Biochemist: The target is the reductase component of bacterial p-hydroxyphenylacetate 3-hydroxylase.

Its sequence is: MSLDQREFRNALGRFATGVCVITANPEGEAPIGMTVNSFGAVSLDPPLVLWSIQKDSECFPLFEKATQYGVNILSEDQQALSNQYAKKGQHDLVEGTFRQGSSGVAVLKDVMTSFECDIESRIDGGDHVILLGRVLEMTTHPAERNPLVFYAGKYRELK

The starting minibinder is: SKYSPESEEYLAAVMEIYGFTREEAEEFLAEAAKKFGLDSVEEMLEDLVEETDPESLEFYLAIYQ

The predicted pose of the binder on its target:
């Protein structure tokens, strides 16, 4: 590798992000959630977003069985929810905490914003696959809340 | 002790967060070290002490594994 991996990770961490849980309904499986910060806006017309999943993630084969995903943007008071879906072996959605969205994909209750997406394409990204999503529906929580932020390896508070 | 005071404090926090024995926490961190390109639990703990905090650990590991 031509770049020092530690230096690269640290440099990437200087880009502050929100935090979201990606939800899905893999065919033949229980609905799942996976916490990421790789979410990005792509296009307004057509309405496109993306995120990426590591190829050796335990969720990777499950996302191969999915045709849709939900994006669930977390608020500052949902750090525990973020950690829950980041933890290995704890990706099944908890009954009572999610609903079936109008497009059929699971979305979490009580998050800042949810997007329901069809998977438009899957793009090789080295040790990740990029999942480009076409947004079919969006729901924004009526209460104003500060986002959960991740910066330089730590959860941060928006000031 | 086996590690610096700061690393020992972090290791204790890992044990508490995950409900691990010390041996289990060290095994967990050894696996994380491999994914981070590090050679030892000591190096992993030094990285964690510098780069993150215990409350952020689970997500920090998830995005860099």
């Amino acid at each position: 590798m031509s770049l020092d991996q530690r230096e690269f990770r640290n440099a990437l961490g200087r880009f502050a992000t929100g935090v979201c849980v990606i939800t899905a309904n893999p065919e033949g499986e229980a609905p799942i959630g996976m916490t990421v910060n790789s979410f990005g806006a792509v296009s307004l017309d057509p309405p496109l977003v993306l995120w990426s999943i590591q190829k050796d993630s335990e969720c990777f084969p499950l996302f191969e069985k999915a045709t849709q995903y939900g994006v669930n943007i977390l608020s500052e008071d949902q750090q525990a929810l973020s950690n829950q879906y980041a933890k290995k072996g704890q990706h099944d959605l908890v009954e009572g905490t999610f609903r079936q969205g109008s497009s059929g994909v699971a979305v979490l209750k009580d998050v800042m914003t949810s997007f329901e997406c069809d998977i438009e394409s899957r793009i090789d990204g080295g040790d990740h696959v990029i999942l480009l999503g076409r947004v079919l529906e969006m729901t924004t929580h009526p209460a104003e809340r500060n986002p959960l932020v991740f910066y330089a390896g730590k959860y941060r508070e928006l000031k | 002790s086996k590690y610096s005071p700061e690393s020992e404090e972090y290791l204790a926090a890992v044990m508490e967060i995950y409900g691990f024995t010390r041996e289990e926490a060290e095994e967990f961190l050894a696996e994380a070290a491999k994914k981070f390109g590090l050679d030892s639990v000591e190096e992993m703990l030094e990285d964690l002490v510098e780069e993150t905090d215990p409350e952020s650990l689970e997500f920090y590991l998830a995005i860099y594994q």

Structural biologist: The structures, and the effect of every mutation, are inferred from computational predictions rather than measured.

Biochemist: With the starting design as our template, does S56T make the binder stickier?

Structural biologist: Binder S56, in helix 4, lies against target K154 and Y155 and hydrogen-bonds to the Y155 backbone. The mutant is predicted to be less sticky, so serine stays. No reliable bound arrangement emerges. Threonine keeps the hydroxyl, but its extra methyl may crowd a close approach to the target strand.

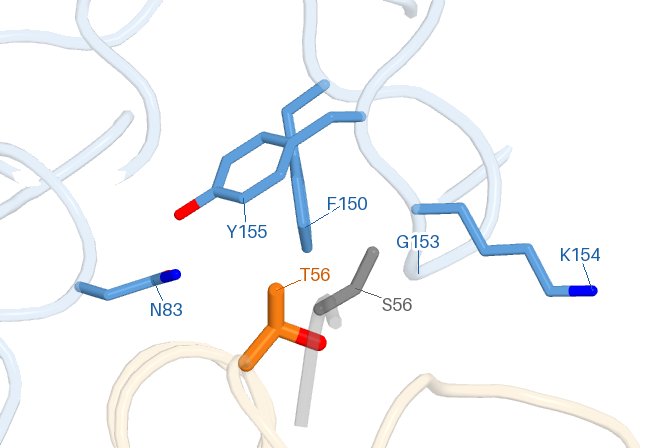
S56T near target K154 and Y155, with the old side chain gray, the new one orange and target residues blue. The close-ups each come from a single predicted structure, whose polar contacts are dashed; the text goes by what most predictions agree on, which may be fewer bonds.

Biochemist: How does Y60T compare with the template?

Structural biologist: Y60, also in binder helix 4, rests on target F150 and G153. The mutant probably underperforms by a wide margin and is dropped. It cannot be placed with confidence. Threonine likely falls short of the surface the ring covers, and it is less suited to a helix.

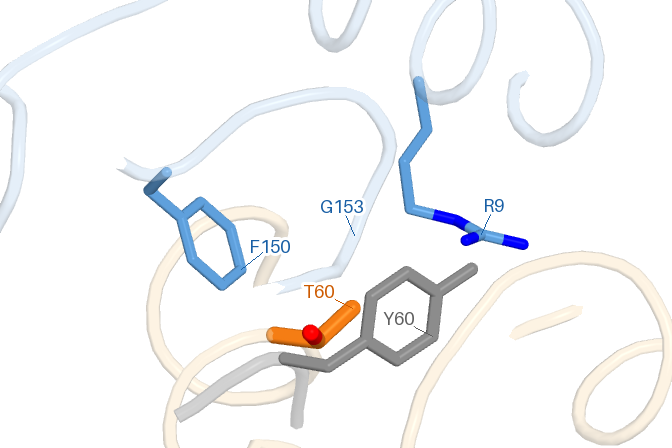
Y60T with target R9, F150 and G153.

Biochemist: Describe how a mutant with D53R, E58D and F59Y binds.

Structural biologist: Binder loop residue D53 touches target K154. In helix 4, E58 touches target N83 and forms a salt bridge with K87, while F59 nestles among target V19, T35, V36, N37, A86, F150 and Y155. Predicted binding is far weaker, and the template stands. With no dependable pose, I cannot separate the effects of reversing a charge, shortening an acid and adding a hydroxyl.

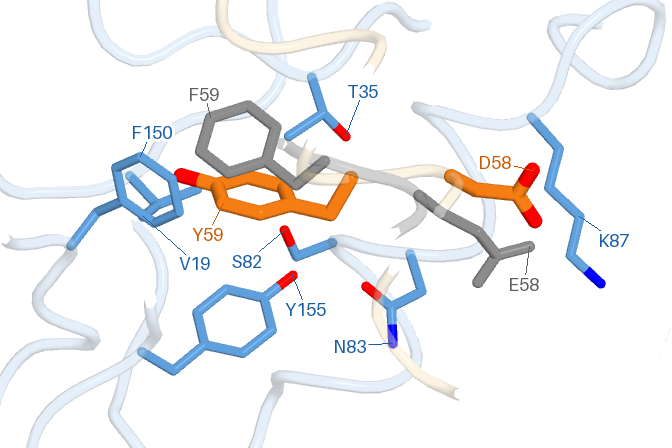
F59Y and E58D among target V19, N83, K87, F150 and Y155.

Biochemist: Which way does binding move with F59Y alone?

Structural biologist: F59 occupies that largely hydrophobic target pocket. Predicted binding moves downward, so phenylalanine remains. The mutant's placement is uncertain, but the pocket may offer neither room nor a hydrogen-bond partner for the added hydroxyl.

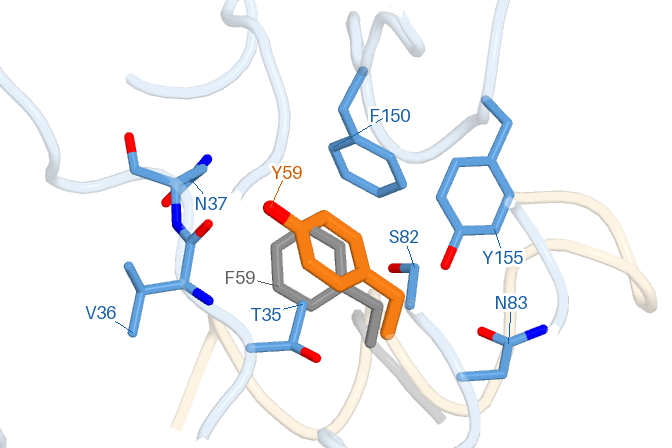
F59Y with target T35, V36, N37, F150 and Y155.

Biochemist: Say we introduce Y64F. Gain, loss or no real change?

Structural biologist: Y64, at the end of binder helix 4, leans on target R9. No real change is predicted, and we keep tyrosine. Phenylalanine still meets R9, suggesting the hydroxyl is dispensable. Elsewhere, target K87 loses its contact with binder Y18 and its salt bridge with E58, and the binder F36 backbone loses its hydrogen bond to target R9, all without evident cost.

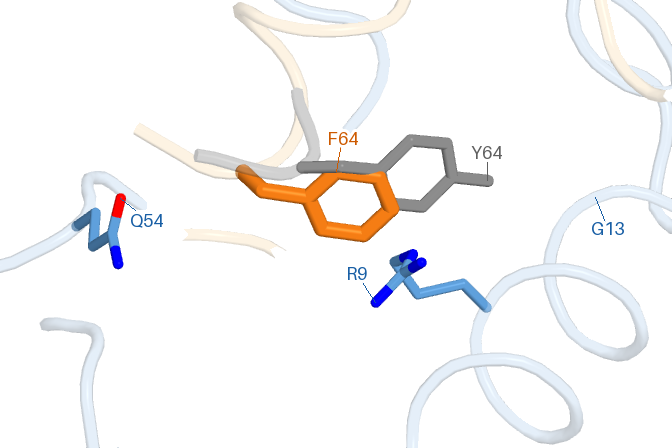
Y64F near target R9, G13 and Q54.

Biochemist: Do Y18W, E50Q and Y64R together undermine the template or build on it?

Structural biologist: Binder Y18, in helix 1, touches target K87; E50, in helix 3, pairs with target R6; and Y64 meets target R9. The mutant is predicted to keep pace, and the template is unchanged. W18 and Q50 make no lasting contact, while R64 still lies against target R9. None of the three original side chains looks essential, though their effects could offset one another.

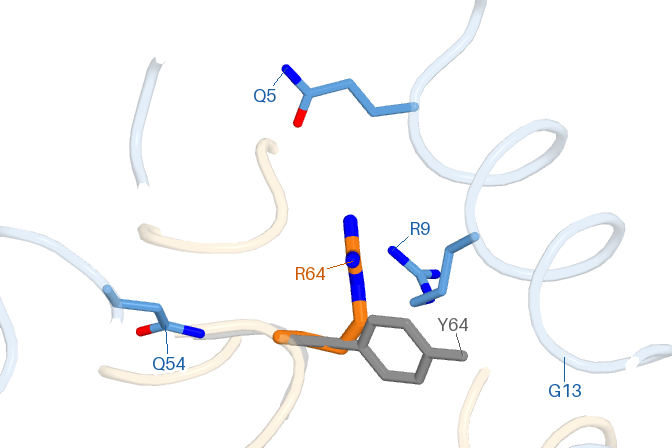
Y64R with target Q5, R9, G13 and Q54.

Biochemist: Does D53Y make the binder stickier?

Structural biologist: D53 sits in the binder loop before helix 4, against target K154. The prediction is less sticky, so aspartate stays. There is no trustworthy pose to inspect, but a small acid plausibly suits the neighboring lysine better than a bulky, neutral ring does.

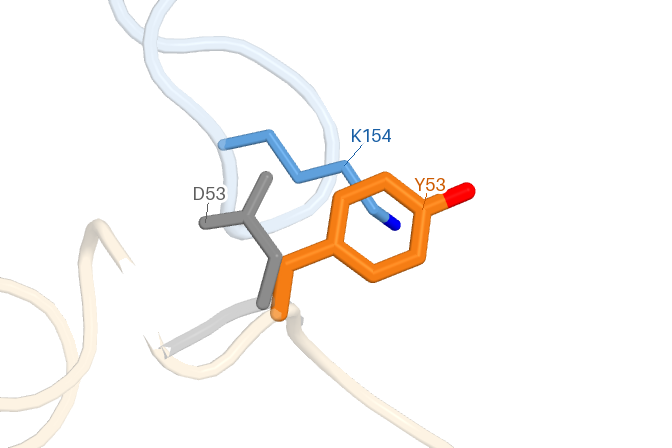
D53Y beside target K154.

Biochemist: Evaluate S56A, Y60S and Q65M together against the template.

Structural biologist: Binder S56 hydrogen-bonds to the target Y155 backbone, Y60 covers target F150 and G153, and the backbone of terminal Q65 bonds to target Q54. This mutant probably underperforms and is set aside. Its bound position is unresolved. Losing the hydroxyl at 56 or the ring at 60 could explain that, but no mutation is isolated here.

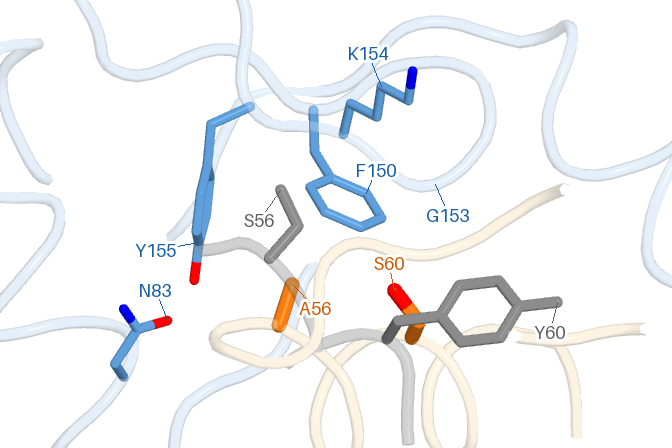
S56A and Y60S with target F150, G153, K154 and Y155.

Biochemist: How does the I63L mutant bind?

Structural biologist: I63, in binder helix 4, contacts target N37 and F150. The mutant is predicted to bind more tightly and becomes the template. Leucine keeps both partners. Binder E58 picks up target A86 but loses its salt bridge to K87, and the binder's Y18 contact and F36 hydrogen bond also lapse. Leucine branches farther from the backbone, which may suit the helix and fit the same patch more comfortably.

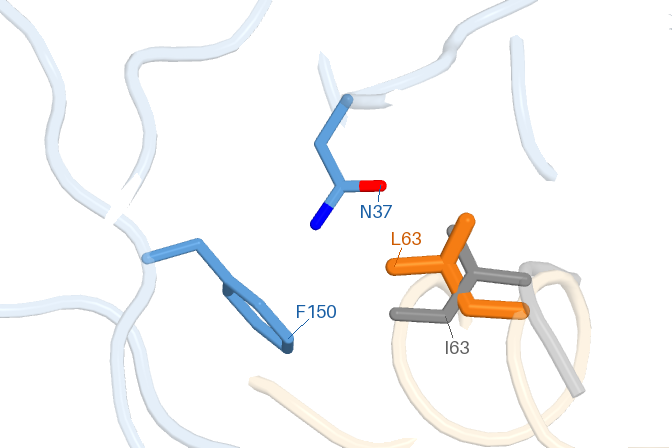
I63L against target N37 and F150.

Biochemist: For I17S, what is the direction of any change?

Structural biologist: I17, in binder helix 1, has no stable contact with the target. Predicted binding goes upward, and I17S joins I63L in the template. The S17 backbone now hydrogen-bonds to target K87. Binder Y18 and F36 recover their lost interactions, D47 gains a salt bridge to target R9, and K35 no longer sits near the like-charged target K88. Binder E58 and L63 let go of target A86 and N37, respectively. Since the new bond uses the backbone, I suspect the smaller side chain lets the binder settle differently.

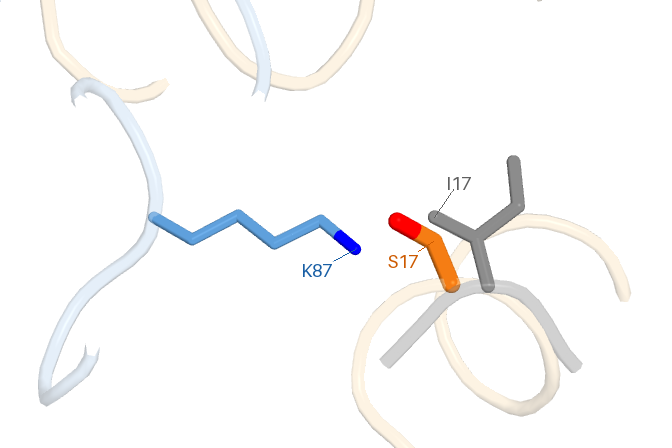
I17S near target K87, with the old binder overlaid on the new pose.

Biochemist: Suppose we add D39E. Gain, loss or neither?

Structural biologist: D39 lies in a binder loop with no steady target partner. No real change is predicted, so it stays. Glutamate finds no partner either, as one might expect when the same charge is extended slightly at a site away from the interface.

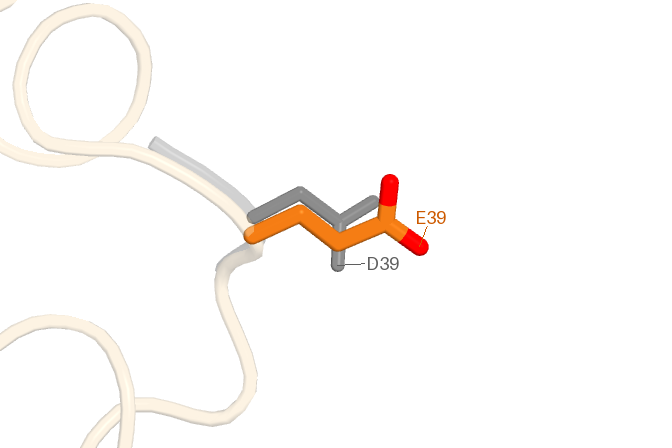
D39E, with no target residue close enough to draw.

Biochemist: Do Y60W, A62L and Y64Q build on the template or undermine it?

Structural biologist: All lie in binder helix 4. Y60 now hydrogen-bonds to target R9 and touches G153; A62 meets target A86; and Y64 contacts target R9 and L12, with its backbone bonding to target H128. The mutations undermine predicted binding severely and are discarded. W60 retains target G153, L62 retains target A86, and Q64 touches and hydrogen-bonds to target R9. Binder L63 and Q65 gain contacts, but Y18 loses target K87, and F36 and D47 lose their bonds to target R9. Extra bulk at 60 or 62 may shift the binder, though I cannot single out a cause.

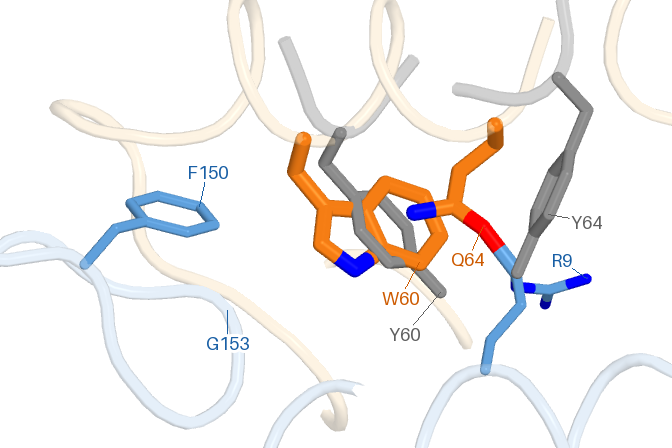
Y64Q and Y60W near target R9, F150 and G153, with the old binder overlaid on the new pose.

Biochemist: Is the binder stickier with D47E?

Structural biologist: D47, in binder helix 3, forms salt bridges with target R6 and R9. The mutant is computed to be less sticky, so the template holds. Glutamate keeps both bridges, while binder Y60 loses its hydrogen bond to target R9. The longer acid may reposition that arginine, but the contacts do not clearly explain the decline.

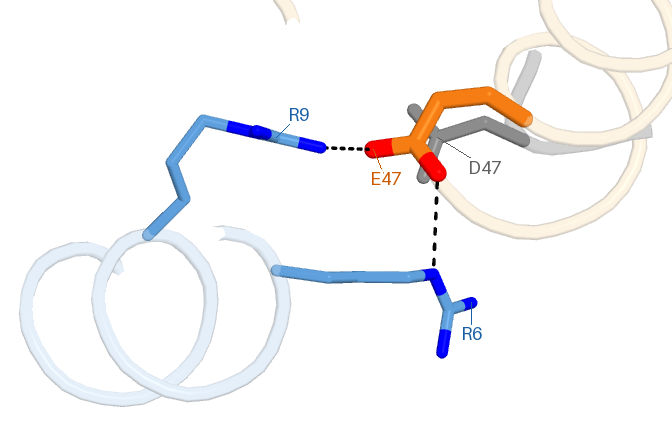
D47E with target R6 and R9.

Biochemist: How does Q65M alone measure up?

Structural biologist: The binder's terminal Q65 shares a backbone-to-backbone hydrogen bond with target Q54. The mutant probably matches the template and is not adopted. Methionine only grazes target Q54 and K88. Binder E58 gains bonds to target N83 and K87, and the A62 backbone bonds to target Q54, while Y60 loses its bond to target R9. These exchanges may roughly cancel.

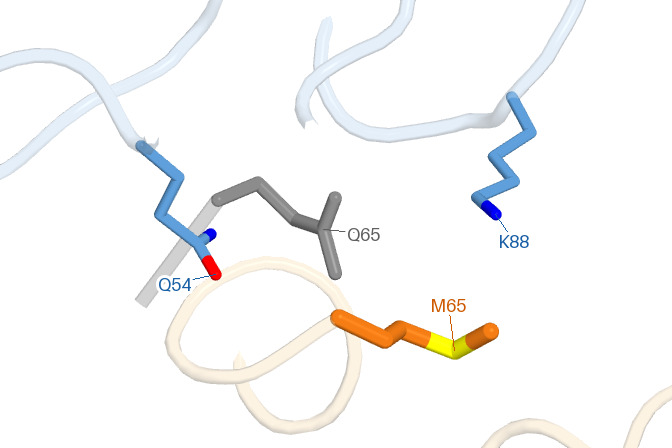
Q65M near target Q54 and K88, with the old binder overlaid on the new pose.

Biochemist: Describe binding when D47E, E58A and Q65M come together.

Structural biologist: Binder D47 pairs with target R6 and R9, E58 lies against target N83 and K87, and Q65 bonds to the target Q54 backbone. This mutant is predicted to bind more tightly, and all three mutations enter the template. E47 rests on target R6 and bridges to R9, A58 touches target K87, and M65 brushes target Q54 and D56. Binder E51 newly presses against target R6 and hydrogen-bonds to N10, although binder F36, E55 and Y60 each lose a hydrogen bond. Given the single mutants at 47 and 65, it is tempting to credit helix-friendly alanine, but E58A never appears alone and the benefit may need the combination.

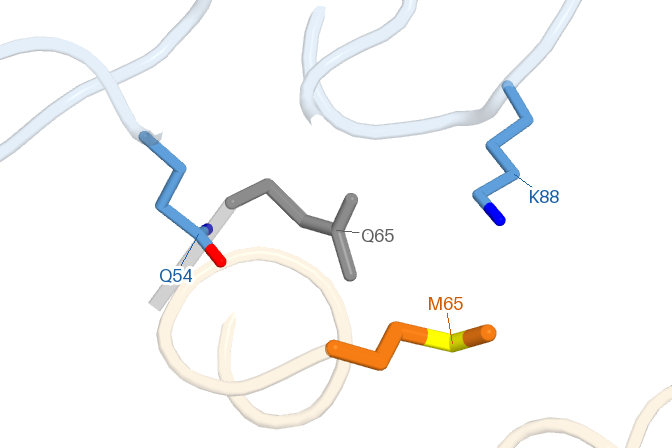
Q65M from the triple mutant near target Q54 and K88, with the old binder overlaid on the new pose.

Biochemist: Which way does binding go with E51N, T52Q and A62N?

Structural biologist: Binder E51, in helix 3, has a salt bridge to target R6 and that bond to N10. Loop residue T52 hydrogen-bonds to the target G153 backbone, and A62 faces target A86. Predicted binding goes sharply downward, so none is kept. No convincing complex forms. The lost charge, the altered reach at 52 and a larger polar group against A86 are all possible causes.

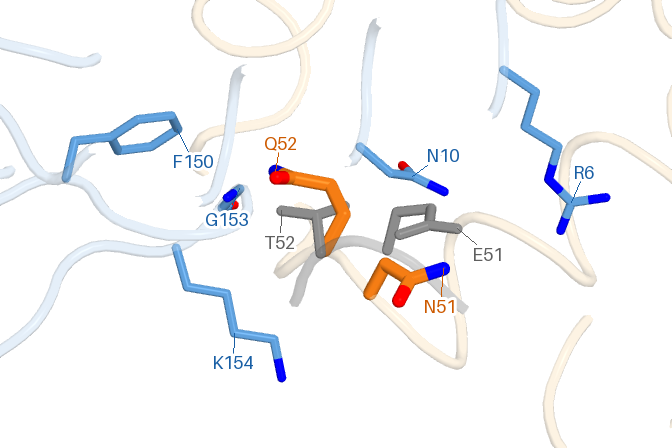
E51N and T52Q with target R6, N10, F150, G153 and K154.

Biochemist: Say we put in D53Q. Gain, loss or no real change?

Structural biologist: Binder D53 still sits against target K154. A loss is predicted, and aspartate stays. Glutamine keeps that contact, but the binder S56 hydrogen bond moves from the target Y155 backbone to that of G153. Binder E47 and E51 stop packing against target R6, though E47 gains a salt bridge to it. As with tyrosine, giving up a short acid may weaken attraction to the lysine or reshape the loop.

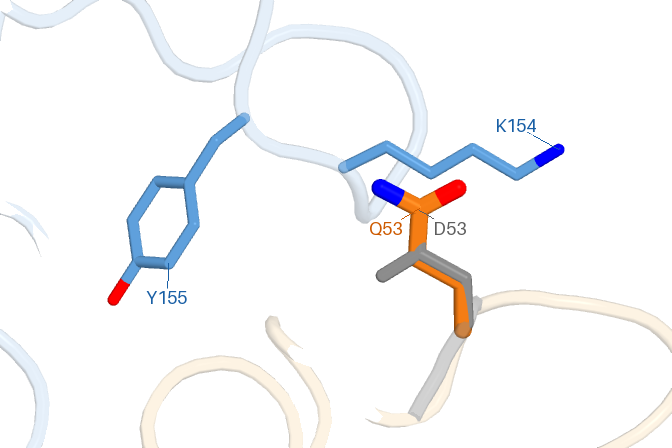
D53Q beside target K154 and Y155.

Biochemist: Do F20M, E47D and M65I undermine the template or build on it?

Structural biologist: Binder loop residue F20 has no regular target contact, E47 engages target R6 and R9, and M65 skims target Q54 and D56. The set is predicted to undermine binding and is left out. M20 finds no partner, D47 bridges to both arginines, and I65 hardly reaches target Q54. Binder E51 loses its packing against target R6, which may matter, as might a change within the binder's own fold at position 20.

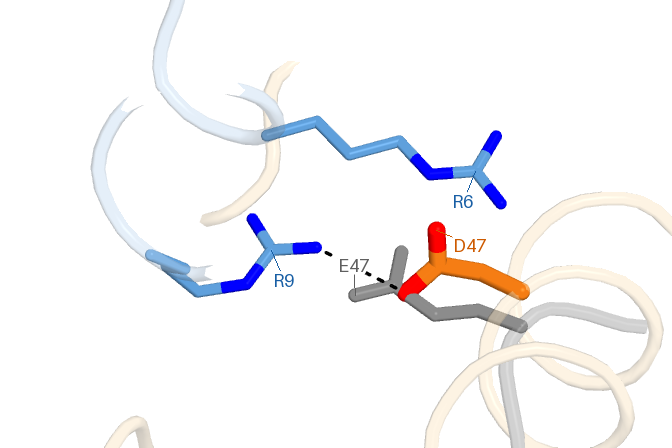
E47D with target R6 and R9.

Biochemist: Does E50D make the binder stickier?

Structural biologist: E50, in binder helix 3, forms a salt bridge with target R6. The mutant is predicted to be about equally sticky, so glutamate remains. Aspartate makes the same bridge, suggesting that the flexible arginine accommodates either length.

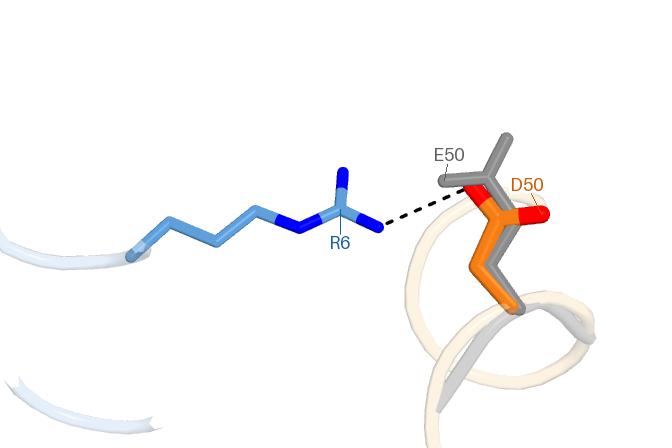
E50D beside target R6.

Biochemist: Which design comes out best overall?

Structural biologist: The template carrying I17S, D47E, E58A, I63L and Q65M. Its interface is confidently modelled, and its predicted binding is far better than the starting design's.

Its sequence is: SKYSPESEEYLAAVMESYGFTREEAEEFLAEAAKKFGLDSVEEMLEELVEETDPESLAFYLALYM

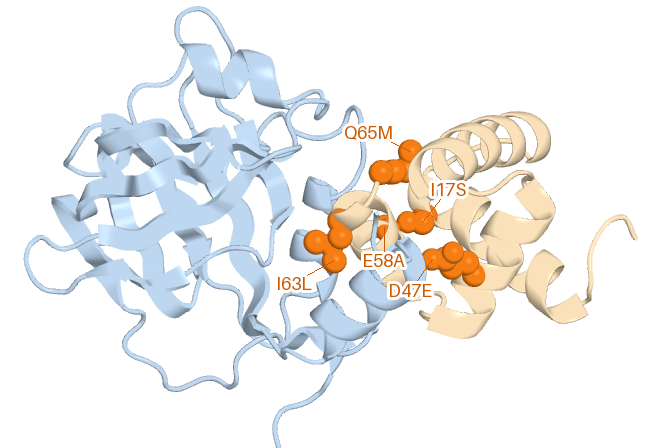
The whole final complex, with the target pale blue, the binder pale orange and side chains that differ from the start as orange spheres.

Biochemist: So what does this target want from a binder?

Structural biologist: The predictions favor a hydrophobic face on binder helix 4: phenylalanine at 59 in the pocket lined by target V19, V36, F150 and Y155, leucine at 63 against target F150, and tyrosine at 60 over target G153. Alanine fits at 58 and 62, although the evidence there comes only from combined mutations.

Leading into that face, they favor small polar residues, with binder T52 and S56 bonding to the target backbone at G153 and Y155, and aspartate at 53 beside target K154. Acids at binder 47, 50 and 51 complement target R6, R9 and N10. Either acid serves at 50, while the better length at 47 seems to depend on the accompanying mutations. Serine is preferred to isoleucine at 17, near target K87, and binder positions 39, 64 and 65 tolerate some variation.

The predictions argue against adding a hydroxyl at 59, branching the side chain at 56, trading the ring at 60 for a small polar residue, or replacing the aspartate at 53 with a larger, neutral one.